# Nanobody variants against an excinuclease ABC C subunit domain protein

The target is a bacterial excinuclease ABC C subunit domain protein.

Target sequence: MSPRRDWNVYMIRCTDGSLYTGIATDVQRRFREHRSGGVRAAKYFRGHHPEGIVFSRKVGSRRSALMVEAKIKKASKQVKEALIADPPLIDPWMPTGCKG

Starting nanobody, numbered sequentially along the chain: QVQLVESGGGLVQAGGSLRLSCAASGRTNNTLAMGWFRQAPGKEREIVGAIDLSTDRTYYADSVRGRVTISRDYAQNTVYLQMNSLKPEDTAVYYCAAVVTGVILSPGGRLRPDYWGQGTQVTVSS

This is the structural model for those sequences.
């Protein structure tokens, strides 16, 4: 039957330079929702205009994606910028079998 | 998980135009950017240009700026490279590439392609 939905962790750059972290099964659709400014957009974007997706990584289950999301949110901006510049740096944070 | 097929290459005279196509298939809905690279004999593969699929913002290498345009067809998951005012120096194998991880599309920015097409030859005669 249909494959399971894979969840991704992602980061959006805003025009003020800030970074938003989230999870989604369809990152492009989620980005469009955020840019629309409607009820489906995260409240963060009421004060920050999303410019574009700058990081995305397939994780797997929703639970695993939430765990990786939390680690990114706790990280300093310097670490988040390093992940964007060199995406494999996230590999130690990934669940077993998702490193790559 | 993303397959890329280039088409539209061929022989063209200097000053002419050519349009390359890159059809993407597979799990394309999480692709962040697509781009075009080229490799001339004895040279390193170099970026020609790219398009950010979340913003439709495009970026072009200085060597081709003003002579190429990247566009896409959302319904067919296809990206195009329109090349005008072609020069013999543009002779190369042109590759389509896709990024599904991090992307930085700015002056001096770098793509980290995760998937590549097989390439299509463009030959510009003098």
């Amino acid at each position: 039957m249909s494959p399971r939905r894979d969840w991704n962790v992602y980061m959006i750059r805003c025009t003020d330079g800030s970074l938003y972290t989230g999870i989604a099964t369809d990152v492009q659709r989620r980005f469009r929702e955020h840019r629309s400014g409607g009820v489906r957009a995260a409240k963060y974007f009421r004060g920050h205009h999303p410019e574009g997706i700058v990081f995305s990584r397939k994780v797997g289950s929703r639970r695993s994606a939430l765990m990786v999301e939390a680690k990114i949110k706790k990280a300093s901006k310097q670490v988040k910028e390093a992940l964007i510049a060199d995406p494999p740096l996230i590999d130690p944070w990934m669940p077993t079998g998702c490193k790559g | 998980q993303v397959q890329l097929v280039e088409s539209g290459g061929g022989l063209v005279q200097a000053g002419g135009s050519l349009r390359l196509s890159c059809a993407a298939s597979g799990r394309t809905n999480n692709t962040l950017a697509m781009g075009w690279f080229r490799q001339a004999p004895g040279k390193e593969r170099e970026i020609v240009g790219a398009i950010d699929l979340s913003t439709d913002r495009t970026y072009y290498a200085d060597s081709v700026r003003g002579r190429v345009t990247i566009s896409r067809d959302y319904a067919q998951n296809t990206v195009y490279l329109q090349m005008n005012s072609l020069k013999p120096e543009d002779t190369a194998v042109y590759y389509c590439a896709a990024v599904v991880t991090g992307v930085i599309l700015s002056p001096g920015g770098r793509l980290r392609p995760d998937y590549w097409g097989q390439g299509t030859q463009v030959t510009v005669s003098s």

All structures and effects described here are computed, and none has been confirmed by experiment.

## Variant 1: Ser54Leu/Arg57Lys/Thr101Ser/Pro107Ser

Predicted affinity is higher than for the starting nanobody. In CDR2, Leu54 keeps the serine's contacts with target Phe31 and Ile53, reaches Gln28, and hydrogen-bonds through its backbone to Arg35. Leucine plausibly suits this greasy patch better. In CDR3, residue 101 trades contact with target Pro87 for a main-chain hydrogen bond to Ser56 on the target's strand. Lys57 loses the arginine's marginal contact with target Glu51, and residue 107 stays uninvolved.

Elsewhere, binder Thr28 gains a backbone bond to target Gln28, while binder Val103 and Arg112 now bond to the backbones of target Ile53 and Ile84, respectively. No single mutation can be credited, and all four enter the baseline.

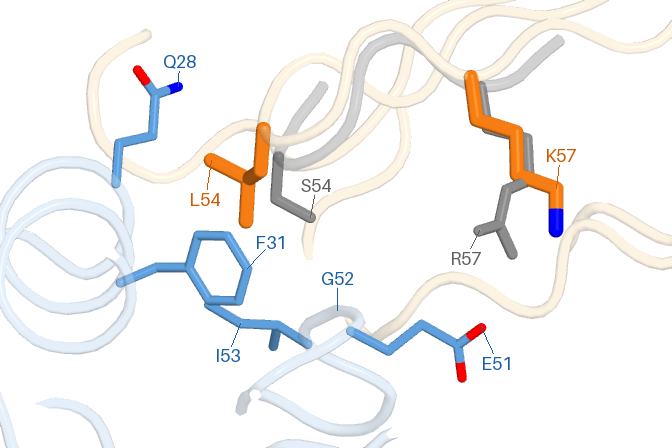
Ser54Leu and Arg57Lys with target Gln28, Phe31, Glu51 and Ile53, showing old side chains in gray, new ones in orange and target residues in blue. Only one of the repeated predictions is pictured each time, with dashes for its possible hydrogen bonds; only those that persist from model to model count as bonds in the text.

## Variant 2: Thr28Ile/Asn30Ser/Leu32Arg/Gly102Tyr

This is a much poorer predicted binder than the baseline, and it has no reliable placement on the target. Arg32 puts a charge where leucine lay against target Ile53. Tyr102 adds a ring where glycine skims the target's strand from Ile53 to Ser56. Either could disrupt the fit, though the CDR1 changes at 28 and 30 may contribute.

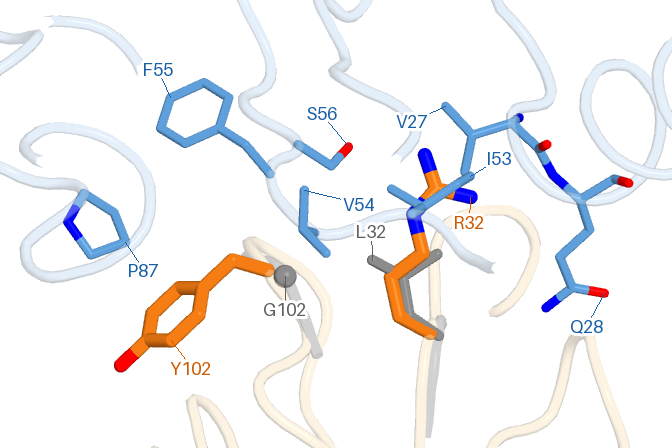
Gly102Tyr and Leu32Arg laid onto the baseline pose, with target Val27, Gln28 and Ile53 to Ser56.

## Variant 3: Ser101Leu/Arg112Phe

The pair brings a large predicted loss, leaving the complex too uncertain to read new contacts from. In the baseline, Arg112 hydrogen-bonds to the backbone of target Ile84 and rests against Pro87. Phenylalanine could cover a proline but cannot make that side-chain bond. Leu101 might also crowd the main-chain pairing with target Ser56.

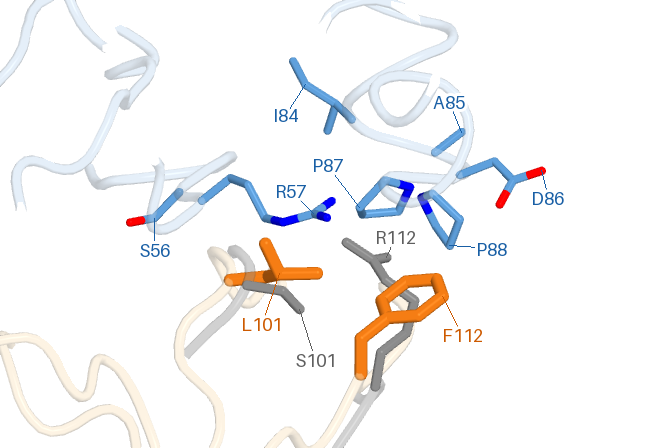
Arg112Phe and Ser101Leu with target Ser56, Ile84 and Pro87.

## Variant 4: Asn30Tyr/Leu32Val

Predicted affinity is far lower, and the binding mode is unresolved. Tyrosine replaces a compact asparagine that bonds to the backbone of target Val27. Valine keeps position 32 hydrophobic but may be too short to reach target Ile53. The two effects cannot be separated.

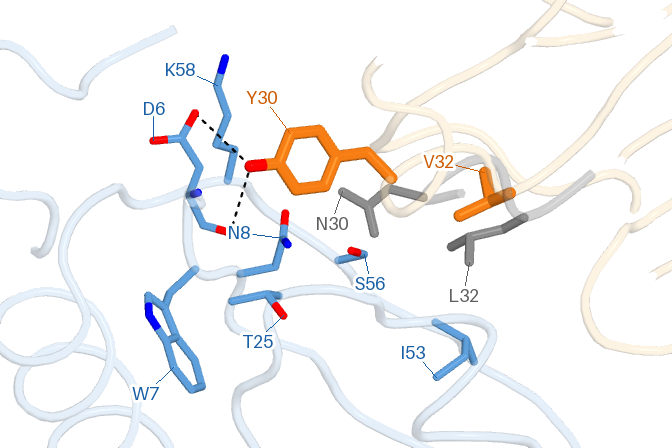
Asn30Tyr and Leu32Val with target Asn8, Thr25, Ile53 and Ser56.

## Variant 5: Thr28Gln/Val103Phe

These mutations are predicted to be strongly deleterious, and no dependable complex emerges. Both original residues bond through their main chains, binder Thr28 to target Gln28 and binder Val103 to target Ile53. Such bonds can survive substitution in principle, so the cause may be indirect. Valine favors an extended backbone, and a phenyl ring could push CDR3 off the strand.

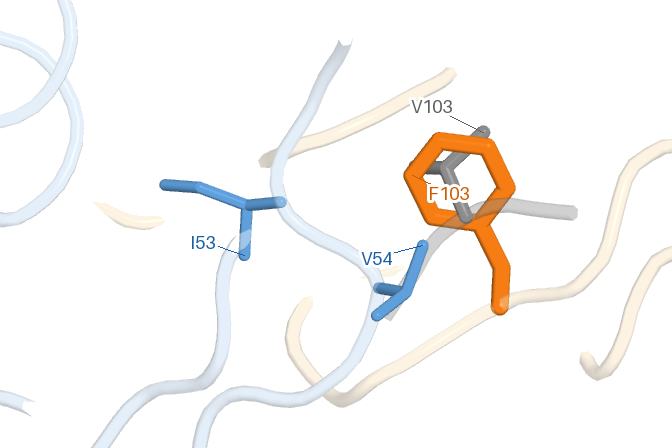
Val103Phe with target Ile53 and Val54.

## Variant 6: Asn29Arg/Arg112His

The result is a large predicted loss, with the nanobody's position left uncertain. Baseline Asn29 touches target Asp26 and bonds through its backbone to Gln28. Arginine might seem a good partner for that aspartate, but no benefit shows in this combination. His112 may be too short to preserve the bond to target Ile84.

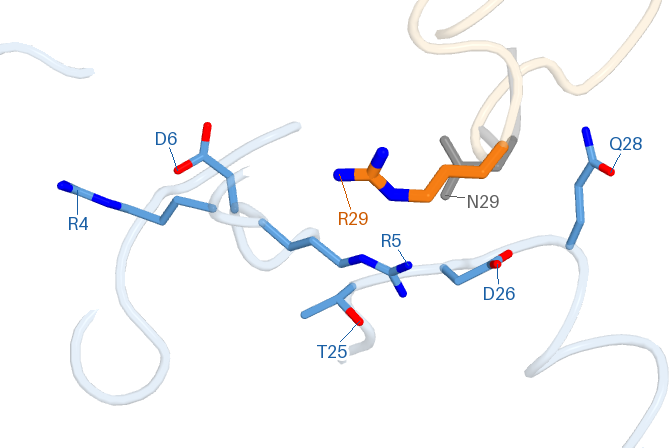
Asn29Arg with target Asp6, Asp26 and Gln28.

## Variant 7: Ser101Pro/Ile104Glu

This variant is a far poorer predicted binder and lacks a well-defined docking. Proline restricts the backbone and has no amide hydrogen, a risk where Ser101 pairs with target Ser56. Glu104 places a carboxylate where isoleucine made hydrophobic contact with target Ile84. Either could undo CDR3's hold.

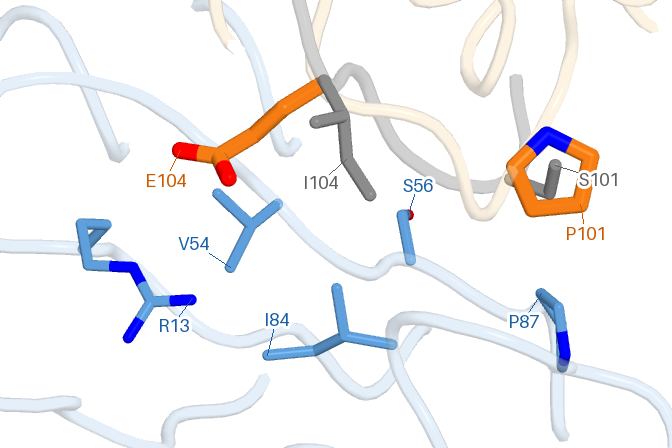
Ser101Pro and Ile104Glu with target Val54, Ser56, Ile84 and Pro87.

## Variant 8: Arg27Tyr/Asn30Gly/Leu32Phe/Ser101His

Predicted affinity is much lower, and the new interface cannot be trusted. Tyr27 gives up the salt bridge to target Asp6, and Gly30 removes the side chain that met target Val27. Phe32 and His101 bring rings to positions facing target Ile53 and Ser56. Crowding along the strand is one possible explanation.

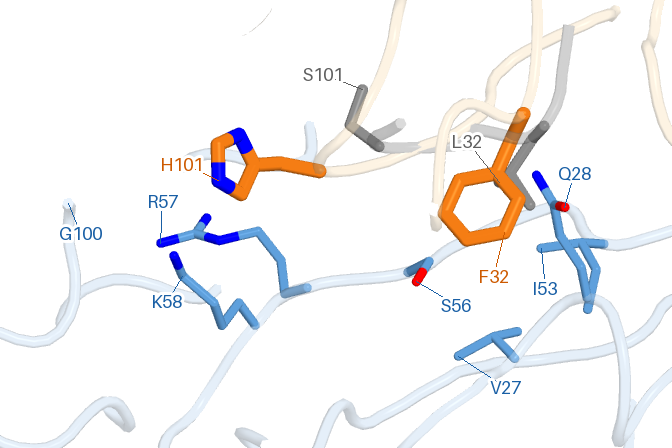
Ser101His and Leu32Phe with target Val27, Ile53, Ser56 and Lys58.

## Variant 9: Asn30Arg/Val100Ile

A large predicted loss follows, with no convincing bound arrangement. Val100 only grazes target Ser56, and isoleucine adds just one carbon. Arg30 is the more drastic change, putting a long cation in the asparagine's place beside target Val27, but the contacts do not establish which mutation matters.

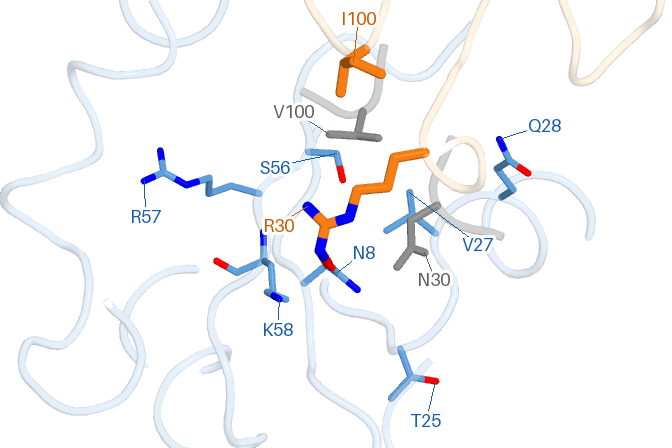
Asn30Arg and Val100Ile with target Asn8, Val27, Gln28 and Ser56.

## Variant 10: Arg27Gln/Leu54Phe/Gly102Lys/Ile104Val

The combination is predicted to be highly deleterious, and its docking is ambiguous. Phe54 must fit where leucine nestles among target Gln28, Phe31 and Ile53, while Lys102 adds length and charge beside the strand. Val104 shortens the side chain meeting target Ile84, and Gln27 cannot form the salt bridge to target Asp6.

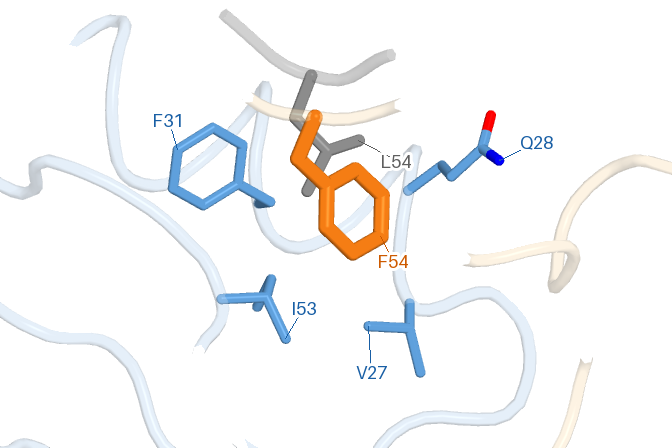
Leu54Phe with target Val27, Gln28, Phe31 and Ile53.

## Variant 11: Arg27Val/Thr31Ser/Leu54Tyr/Ile104Val

Predicted affinity is far below the baseline's, and no credible complex forms. Ser31 could in principle keep the threonine's backbone bond to target Gln28. As in variant 10, however, position 54 turns aromatic, 104 shrinks and 27 loses its charge. The shared pattern is suggestive but isolates none of these.

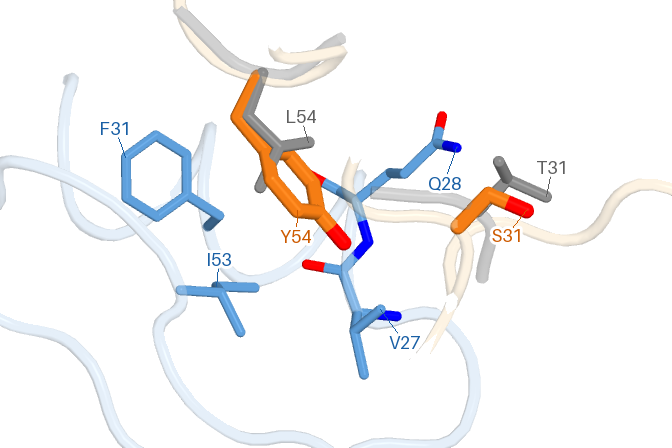
Leu54Tyr and Thr31Ser laid onto the baseline pose, with target Gln28, Phe31 and Ile53.

## Variant 12: Asn30Thr/Thr55Glu/Ile104Phe/Arg112Phe

This is a much poorer predicted binder, with an unsettled orientation. Glu55 brings charge where threonine leans on target Phe31, and Thr30 alters the side chain bonded to target Val27. Phe104 and Phe112 both add rings near target Ile84, which may overfill the site while forfeiting the arginine's hydrogen bond.

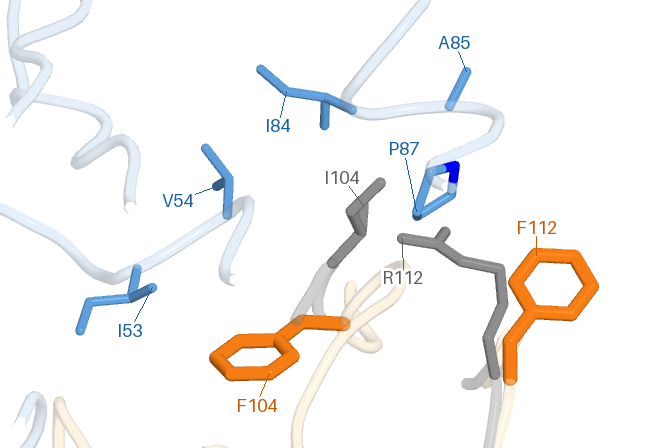
Arg112Phe and Ile104Phe laid onto the baseline pose, with target Ile84, Ala85 and Pro87.

## Variant 13: Asn29Ala/Leu54Trp/Gly102Pro/Ile104Leu

The predicted loss is large, and the model cannot place the nanobody with assurance. Tryptophan may be too bulky for the patch at target Phe31 and Ile53, and Pro102 could bend CDR3 between its strand-pairing residues. Ala29 trims the side chain beside target Asp26, while Leu104 reshapes the one against target Ile84.

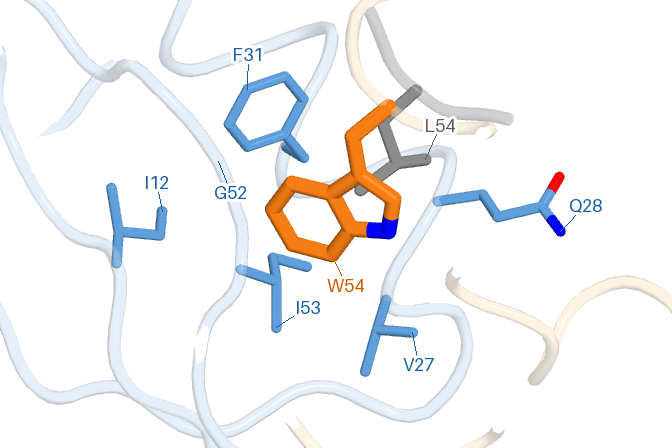
Leu54Trp laid onto the baseline pose, with target Gln28, Phe31 and Ile53.

## Variant 14: Thr28Pro/Leu32Gly

Both together are predicted to be strongly deleterious, leaving the bound geometry in doubt. Gly32 removes the side chain that contacts target Ile53. Pro28 constrains CDR1 where its backbone bonds to target Gln28, so both packing and loop shape may suffer.

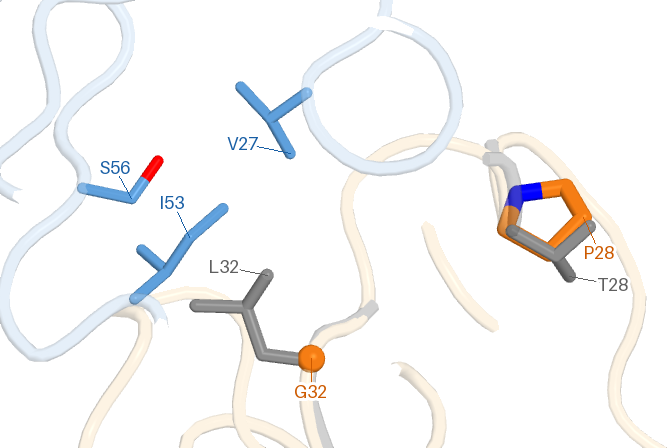
Leu32Gly and Thr28Pro laid onto the baseline pose, with target Val27, Ile53 and Ser56.

## Variant 15: Arg27Glu/Thr31Leu

This pair gives a predicted gain and becomes the baseline. Binder residue 27 switches salt-bridge partners, from target Asp6 to Lys58. In the starting design the arginine sat close to that lysine, so glutamate plausibly turns a repulsion into an attraction. Leu31 keeps the backbone bond to target Gln28, and its own contribution is unknown.

Binder Asn30 meanwhile loses its hydrogen bond and packing with target Val27. Those contacts look dispensable, which cautions against blaming earlier predicted losses on their removal.

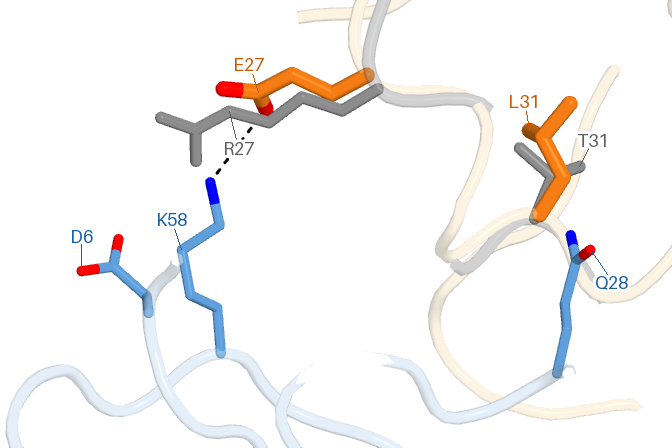
Arg27Glu and Thr31Leu with target Asp6, Gln28 and Lys58.

## Variant 16: Asn30Leu/Leu53Ile

Predicted affinity is higher than for variant 15, and both mutations are kept. Asn30 had only glancing contacts with target Asn8, Thr25, Val27 and Gln28, and Leu30 retains just those with Asn8 and Gln28. Binder Ile53 brushes target Gln28, whereas the leucine had no consistent partner. These faint contacts do not explain the improvement.

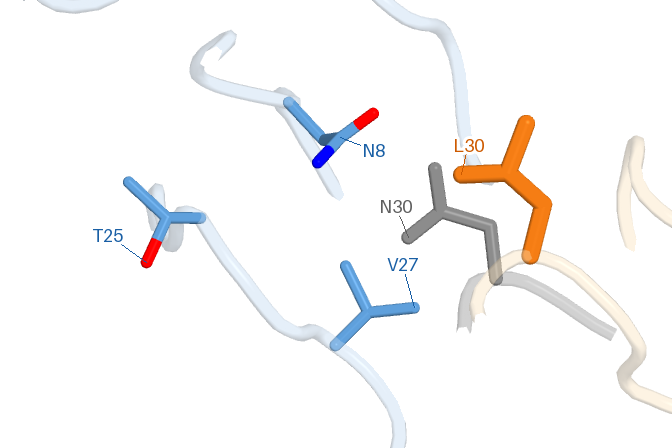
Asn30Leu with target Asn8, Thr25 and Val27.

## The resulting design

Variant 16 is the best design overall, a much better predicted binder than the start, with a confidently modelled interface. It combines the mutations of variants 1, 15 and 16.

Final sequence: QVQLVESGGGLVQAGGSLRLSCAASGETNLLLAMGWFRQAPGKEREIVGAIDILTDKTYYADSVRGRVTISRDYAQNTVYLQMNSLKPEDTAVYYCAAVVSGVILSSGGRLRPDYWGQGTQVTVSS

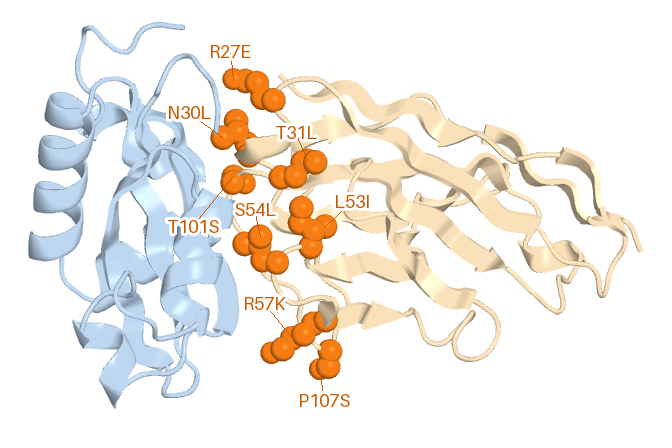
The final complex, with the target in pale blue, the binder in pale orange and side chains that differ from the start as orange spheres.

## What this target wants

The predictions favor a binder that pairs with the target's strand. Binder Ser101 and Val103 make main-chain bonds to target Ser56 and Ile53, with a side-chain-free Gly102 between them. In CDR1, the backbones of residues 28, 29 and 31 converge on target Gln28, so loop shape probably matters there.

Around those bonds, the favored side chains are mostly aliphatic and of moderate size: binder Leu32 against target Ile53, Leu54 against Gln28, Phe31 and Ile53, and Ile104 against Ile84. Binder Thr55 lies against target Phe31 and Arg35. Of the charged binder residues, Glu27 pairs with target Lys58, and Arg112 bonds to the backbone of target Ile84 while covering Pro87.

The predictions disfavor aromatic rings at binder positions 32, 54 and 101 to 104, prolines in the hydrogen-bonded stretches, charges on the hydrophobic contacts, shortening of Leu32 or Ile104, and replacement of Arg112. Every variant changed several residues at once, so these preferences are inferred from combinations.